# Reading the interface between a nanobody and an AraC family regulator

The target is an AraC family transcriptional regulator from Pseudomonadaceae, possibly just one domain of the protein.

Target sequence: MNQPYQLQYTYGFARMALRDQVVFKSIVGLLSGRTLASWAYVEGPADLLVEGEEGAPRVQLRTAEGEPLWVHWPLRASEVFDCLERAARAIGQRPAQSAGEALRLKHWPAASLLNGDHRYVRLATLLCARTMSLDELCERSGVPRHVAESFVRLMASHEMFQPAEALPAPAEQQAAAPVGLLARIRRSLGLGGASEAGR

The binder is a nanobody (VHH) of 119 residues, numbered sequentially along the chain rather than by an antibody scheme.

Starting sequence: QVKLQESGGGLVQPGESLTLSCAVSVRGFSSYHLGWYRQAPGKQREMVASIDPDGETEYLDSVKGRFTVSRDNTKNTVKLQMNSLKPEDTAIYYCNAWRLIGDDIEDYWGQGTQVTVSS

A model of the two together, with the target as the first chain:
């Protein structure tokens, strides 16, 4: 059984025979609970791409962050283990999103990612409801910053965030939005995003 | 001595069904991954279906929904139910059993059974 809060990364295949895919998946299953991160198979984009074209001298494992890793034929659990450990370390060095970057979850995270931790549930609730920065997330949630950072990194590793260019600016700038509500002191409440405010 | 013996192949018409069976004489049968592979004339052998020790299955896309693999750990057998057969399914079908032992793969194959689907 996986440990609570263990980071989960994903892997998938390219140009690999179905038999070899089954063998690789079986090896990953054998290694479950022994690796730094848990590894889940997906058919779409993944953190780790495993490629073992028929006739190729070796199996290549790639992450966006690290150098290509190699496993020789026939597949051996010890070599796969070493590669999974190196891949997890490379992915774990992926930069956390900037504190000022706008964050919004695509949808509610899987229960396994939340793992019954009420702090993660609270963070997910906030980021599903509105766009905000990491600083705002910490303020609104009351969750310690290191916990919020771990959550954001976990969600990023599972591609759970909406693309930045599809999001409005973080909420600090809503106070700079055009005046609109009630009888505010008009100019001093500046407007961000309304066209007549010009900014 | 490990032996895998396939049975149940034959000649059928398109749309008909066959059940392949494989008797696997091995100690620790329940710890093996079992599967069916096929090789058509002039083609490379390909995996058709597999079933692991926990009963999880995997299928070649072209047979999903038509073929079903199952295992019986009491009788040390693996079966392939083949429904809605097509001429493209014509091949020699091989039974396979494998498992990880330490760092190595133990891998055993049957001699094969012919399946022919005539048009």
């Amino acid at each position: 059984m996986n440990q609570p809060y263990q980071l989960q990364y994903t892997y998938g295949f390219a140009r690999m025979a179905l038999r070899d895919q089954v063998v690789f998946k079986s090896i990953v299953g054998l290694l479950s609970g022994r690796t730094l991160a848990s590894w889940a198979y997906v058919e779409g984009p993944a953190d780790l791409l495993v490629e073992g074209e028929e006739g190729a001298p070796r199996v290549q494992l790639r992450t966006a962050e690290g150098e290509p890793l190699w496993v020789h034929w026939p597949l051996r659990a010890s070599e796969v283990f070493d590669c999974l450990e190196r891949a997890a370390r490379a992915i774990g060095q992926r930069p956390a999103q900037s504190a000022g970057e706008a964050l919004r979850l695509k949808h509610w995270p899987a229960a396994s990612l939340l793992n019954g931790d009420h702090r993660y549930v609270r963070l997910a609730t906030l980021l599903c409801a509105r766009t905000m920065s990491l600083d705002e997330l910490c303020e609104r949630s009351g969750v310690p910053r290191h916990v919020a950072e771990s959550f954001v990194r976990l969600m990023a590793s599972h591609e759970m965030f909406q693309p930045a260019e599809a999001l409005p600016a973080p909420a600090e700038q809503q106070a700079a939005a055009p005046v609109g509500l009630l009888a505010r002191i008009r100019r001093s409440l500046g407007l961000g995003g309304a066209s007549e405010a010009g900014r | 001595q490990v032996k895998l013996q396939e049975s149940g192949g034959g000649l059928v018409q398109p749309g008909e069904s066959l059940t392949l069976s494989c008797a696997v004489s091995v100690r620790g049968f329940s710890s093996y991954h079992l599967g069916w592979y096929r090789q058509a004339p002039g083609k490379q052998r390909e995996m058709v279906a597999s079933i692991d020790p926990d009963g999880e299955t995997e299928y070649l896309d072209s047979v999903k929904g038509r073929f079903t693999v199952s295992r019986d750990n009491t009788k040390n057998t693996v079966k392939l139910q083949m429904n809605s057969l097509k001429p493209e399914d014509t091949a020699i079908y091989y039974c396979n059993a494998w498992r990880l032992i330490g760092d190595d793969i133990e891998d055993y194959w049957g001699q094969g059974t012919q399946v022919t689907v005539s048009s």

The site centres on a helical stretch of the target presenting L18, R19, V22, V23, K25, S26, I27 and L30. Loop residues E54 and R76 and helical residues A77 and S78 complete it. All structures here are computed models, and every binding outcome is a prediction drawn from them, not a measurement.

Each mutant is made from the template, the best design so far, and compared with it. The first template is the starting design.

## The helix face and the target's R76–S78 segment

The first mutant, H33→L in CDR1 with W98→F in CDR3, looks like a large step backward in the predictions. In the template, H33 hydrogen-bonds to the target's S26 and lies against it, while W98 rests on V23 and S26. Both replacements give up a ring nitrogen that can hydrogen-bond. The mutant has no reliable docked position, however, so its new contacts are unknown.

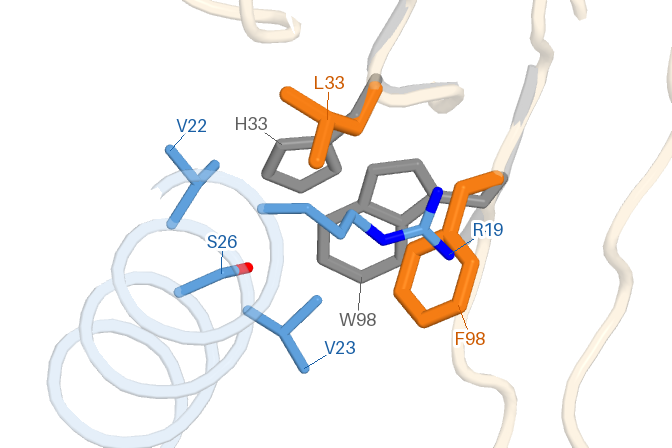
H33→L and W98→F, overlaid on the template's pose near target R19, V22, V23 and S26, with old side chains gray, new ones orange and target residues blue. In every panel, a dashed line is a polar contact in that particular model; only those that persist from model to model count as bonds in the text.

Relative to the template, I105→V in CDR3 weakens the predicted interaction. I105 only grazes the target's V23 and L75, and valine is one carbon shorter. Even this marginal hydrophobic reach may matter, though the model cannot place the mutant well enough to show it.

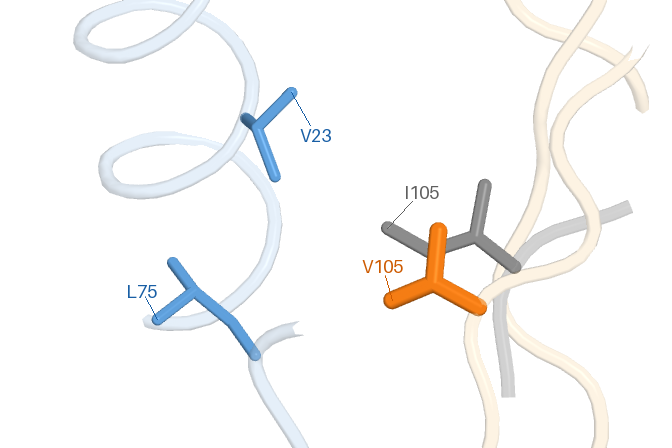
I105→V beside target V23 and L75.

Pairing N96→E with D103→Y, both in CDR3, brings a large predicted loss in complex formation. N96 hydrogen-bonds to the target's R19. D103 lies against R76 and hydrogen-bonds to the backbone of A77 and S78 and to the S78 side chain. A small carboxylate suits such clustered donors, and tyrosine probably cannot imitate it. No dependable complex emerges, and either replacement could be responsible.

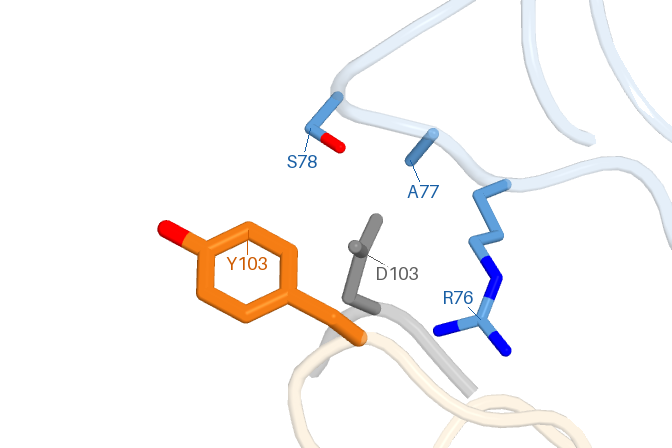
D103→Y, superimposed on the template's pose at target R76, A77 and S78.

Carrying E58→L in CDR2 and D103→Q, the nanobody is predicted to be a weaker binder than the template. E58 rests on the target's V22 and forms a salt bridge with K25, which leucine cannot make. Glutamine at 103 is polar, but longer than aspartate and uncharged. The binding mode is uncertain, leaving both explanations open.

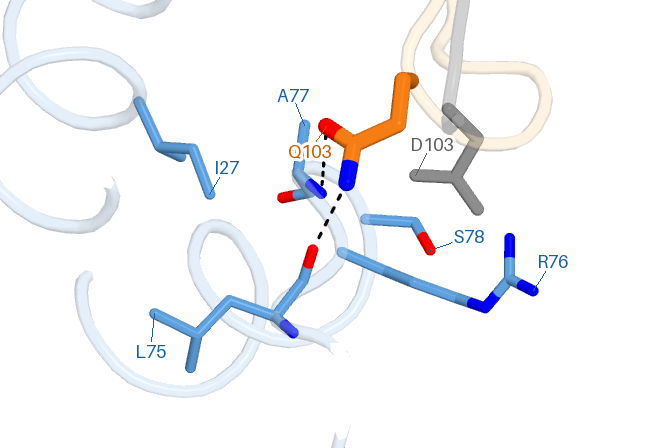
D103→Q among target I27, L75, R76, A77 and S78.

Relative to the template, E58→D with D104→N in CDR3 gives a poorer predicted binder. Aspartate keeps the charge at 58 but shortens the reach toward the target's V22 and K25. Asparagine removes the charge with which D104 pairs with R76. Again, the model does not settle on a complex.

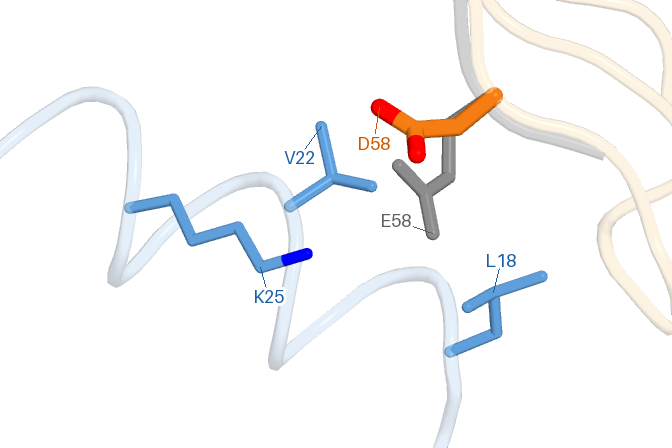
E58→D, placed on the template's pose near target L18, V22 and K25.

Judged against the template, H33→V with L100→I in CDR3 has a much firmer predicted hold. V33 makes no lasting target contact, so the histidine's hydrogen bond to S26 is dispensable here. I100 keeps the leucine's contacts with the target's I27 and L30 and adds S26, while the binder's W98 gains contact with R19. Isoleucine's branch near the backbone may fit this helix better, but the two replacements cannot be credited separately. This mutant becomes the template.

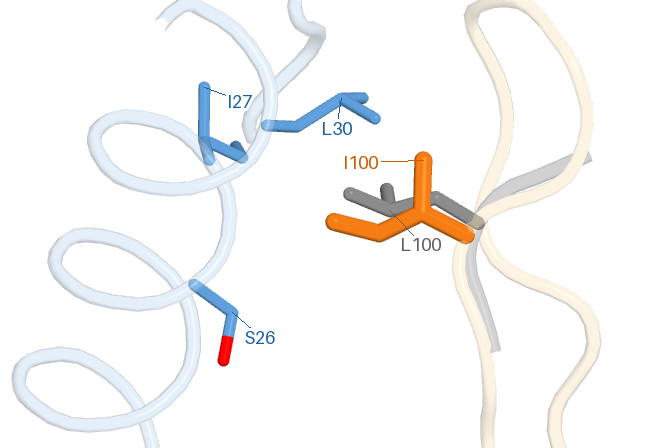
L100→I against target S26, I27 and L30.

Y59→G in CDR2 with D103→G looks like a major setback in the models. Y59 only brushes the target's L18, whereas D103 supplies the hydrogen bonds at A77 and S78. Glycine removes both side chains and may also loosen the backbone. No trustworthy placement is found.

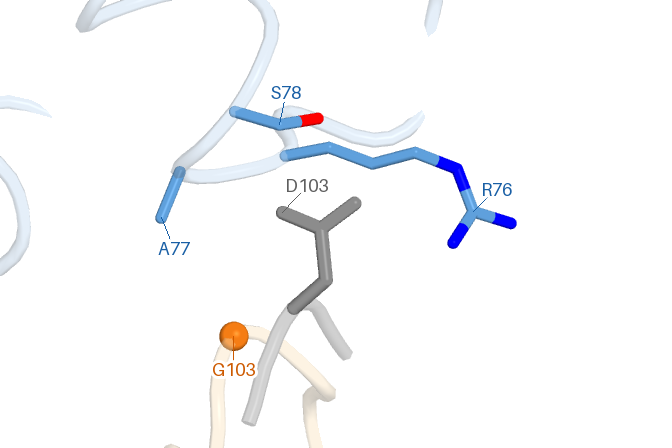
D103→G, overlaid on the template's pose at target R76, A77 and S78.

## Around the target's R19

Compared with the template, N96→H with G102→N in CDR3 makes the predicted interaction far weaker. Histidine is bulkier than the asparagine that hydrogen-bonds to the target's R19. G102 has no persistent target contact, but glycine permits turns that other residues may strain. Without a well-defined complex, both ideas remain conjecture.

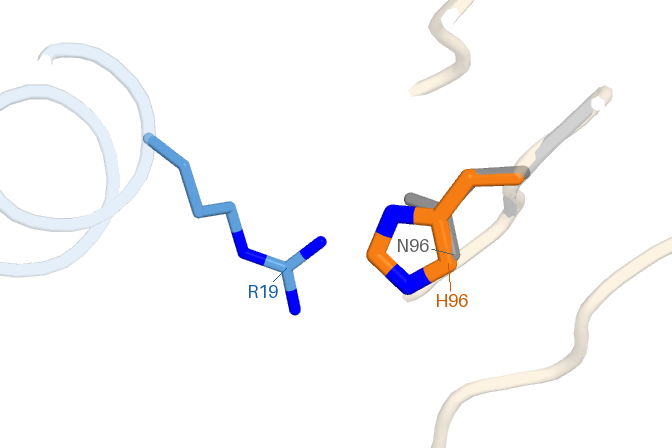
N96→H, superimposed on the template's pose beside target R19.

D107→E in CDR3 brings a predicted gain in complex formation. The salt bridge with the target's R19 persists, now from a side chain one carbon longer. The binder's I105 settles onto V23, while N96 and W98 lose their contacts with R19. The extra reach may let the charges pair with less strain on the loop. Since this replacement is made alone, it earns the credit, and E107 joins the template.

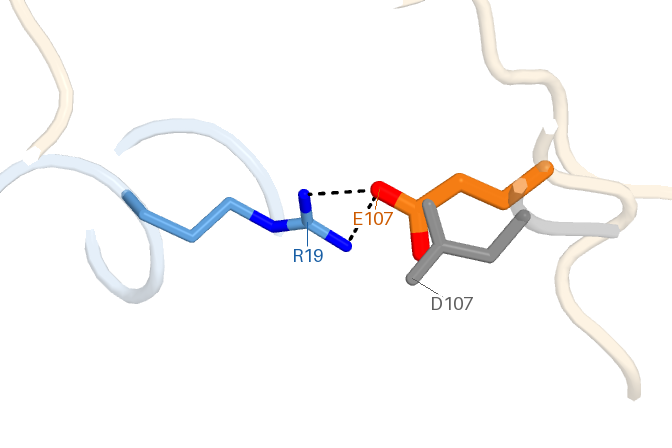
D107→E beside target R19.

With S50→R in CDR2 and E107→Y, the nanobody is expected to bind much more weakly than the template. Tyrosine cannot keep the salt bridge with the target's R19. Arginine puts a long, positive side chain where serine just skims V22, on a helix already carrying R19 and K25. Either could hurt, and the mutant cannot be docked with confidence.

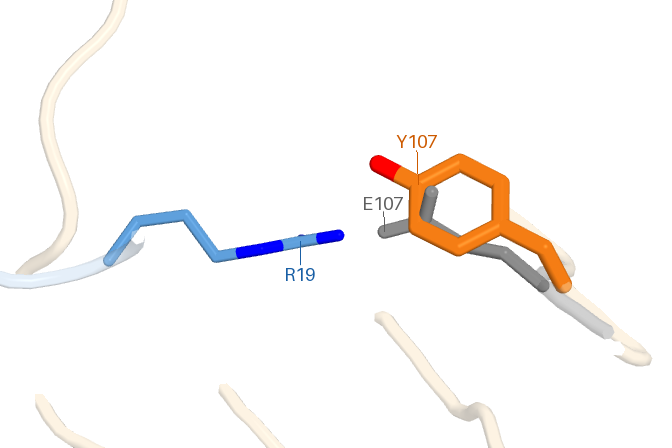
E107→Y, placed on the template's pose next to target R19.

## The target's V22–L30 surface and its neighbours

Against the template, S50→Y with Y59→L makes a far poorer predicted binder. Y50 now presses on the target's V22, and L59, like the tyrosine before it, scarcely reaches L18. Meanwhile the binder's E58 loses both its V22 contact and its salt bridge with K25. The large ring at 50 may crowd it out.

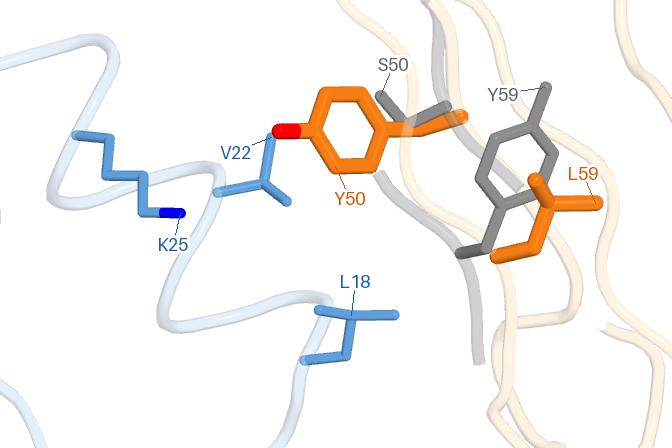
S50→Y and Y59→L near target L18, V22 and K25.

The modelled grip of S50→I with I100→F is much looser than the template's. I50 makes fuller contact with the target's V22 than serine does, and F100 keeps I27 and L30 while trading S26 for V23. These contacts do not explain so large a drop, although added bulk may fit poorly.

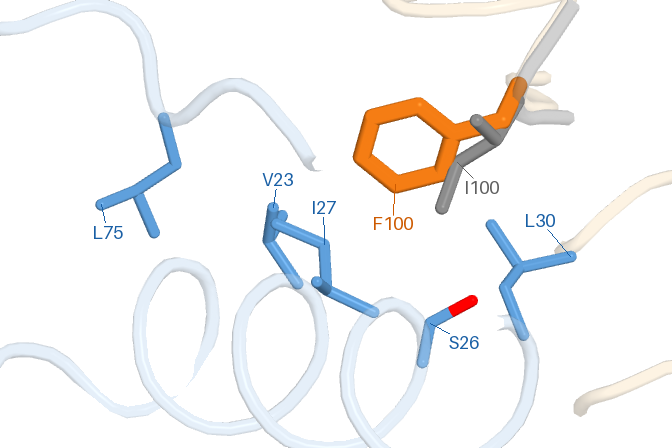
I100→F among target V23, S26, I27, L30 and L75.

D103→G with I105→L looks like a large step backward in predicted binding. Glycine again removes the carboxylate facing the target's A77 and S78. Leucine shifts the branch point of a side chain that rests on V23 in this template. The resulting arrangement is too uncertain to separate the effects.

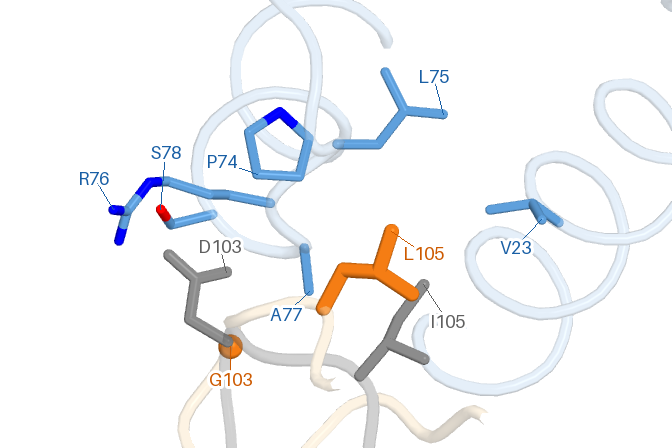
D103→G and I105→L near target V23, P74, L75, R76, A77 and S78.

Relative to the template, I100→F with D103→A greatly weakens the predicted interaction. F100 touches the same target residues as isoleucine: S26, I27 and L30. A103, by contrast, only grazes R76, and the hydrogen bonds to A77 and S78 are gone. That points toward the missing aspartate, though phenylalanine may contribute too.

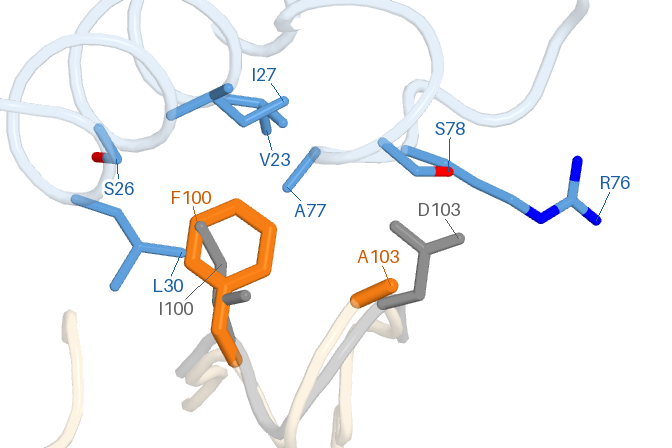
I100→F and D103→A with target V23, S26, I27, L30, R76, A77 and S78.

E58→Q with W98→Y yields a predicted gain in complex formation. Q58 stays on the target's V22 and exchanges the K25 salt bridge for a hydrogen bond. Y98 keeps V23 and S26, adds V22, and hydrogen-bonds to S26. Elsewhere, the binder's D104 loses its salt bridge with R76 and I105 leaves V23. The tyrosine hydroxyl, which phenylalanine lacks, plausibly helps, but neither replacement is tested alone. Both are kept.

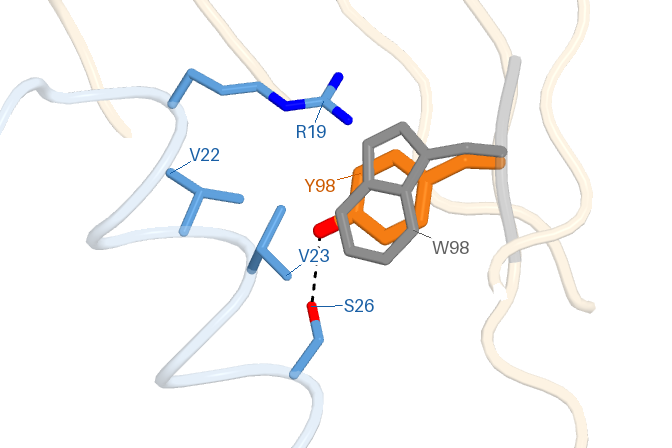
W98→Y against target R19, V22, V23 and S26.

## The whole interface

The best design carries H33→V, E58→Q, W98→Y, L100→I and D107→E. It is predicted to bind far better than the starting design, and its interface is modelled with confidence.

Final sequence: QVKLQESGGGLVQPGESLTLSCAVSVRGFSSYVLGWYRQAPGKQREMVASIDPDGETQYLDSVKGRFTVSRDNTKNTVKLQMNSLKPEDTAIYYCNAYRIIGDDIEEYWGQGTQVTVSS

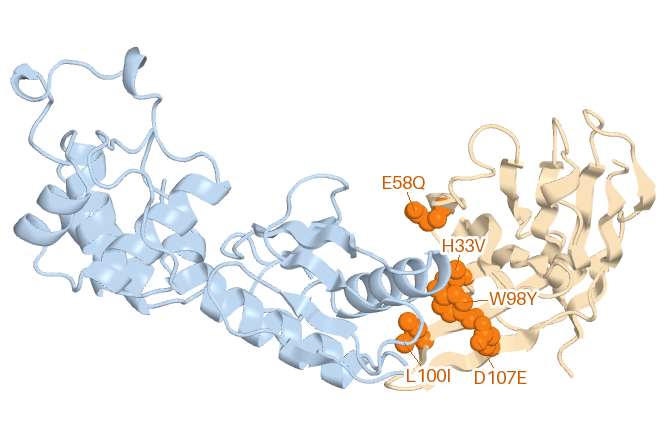
The final complex, with the target pale blue, the binder pale orange and the side chains that differ from the start as orange spheres.

The predictions favor an acid at binder position 107 to pair with the target's R19, with glutamate ahead of aspartate. Along the helix, they favor designs with a hydrogen-bonding aromatic at 98, isoleucine at 100, and a polar side chain at 58 long enough to span V22 and K25. A charge at 58 is not required, and valine serves at 33 without a steady contact.

They also favor aspartate at 103, facing the target's A77 and S78. Every mutant that replaces it fares worse, although each carries a second replacement. The framework contributes too, through positions never varied here: Y37 meets the target's R19, Q44 hydrogen-bonds to E54, and M47 covers L18, R19 and V22.

The models discourage shortening I105 and, with the caution due to paired replacements, enlarging S50, putting phenylalanine at 100, or removing the acid at 103 or 107. On this surface, they appear to reward well-placed polar groups and close-fitting side chains more than added bulk.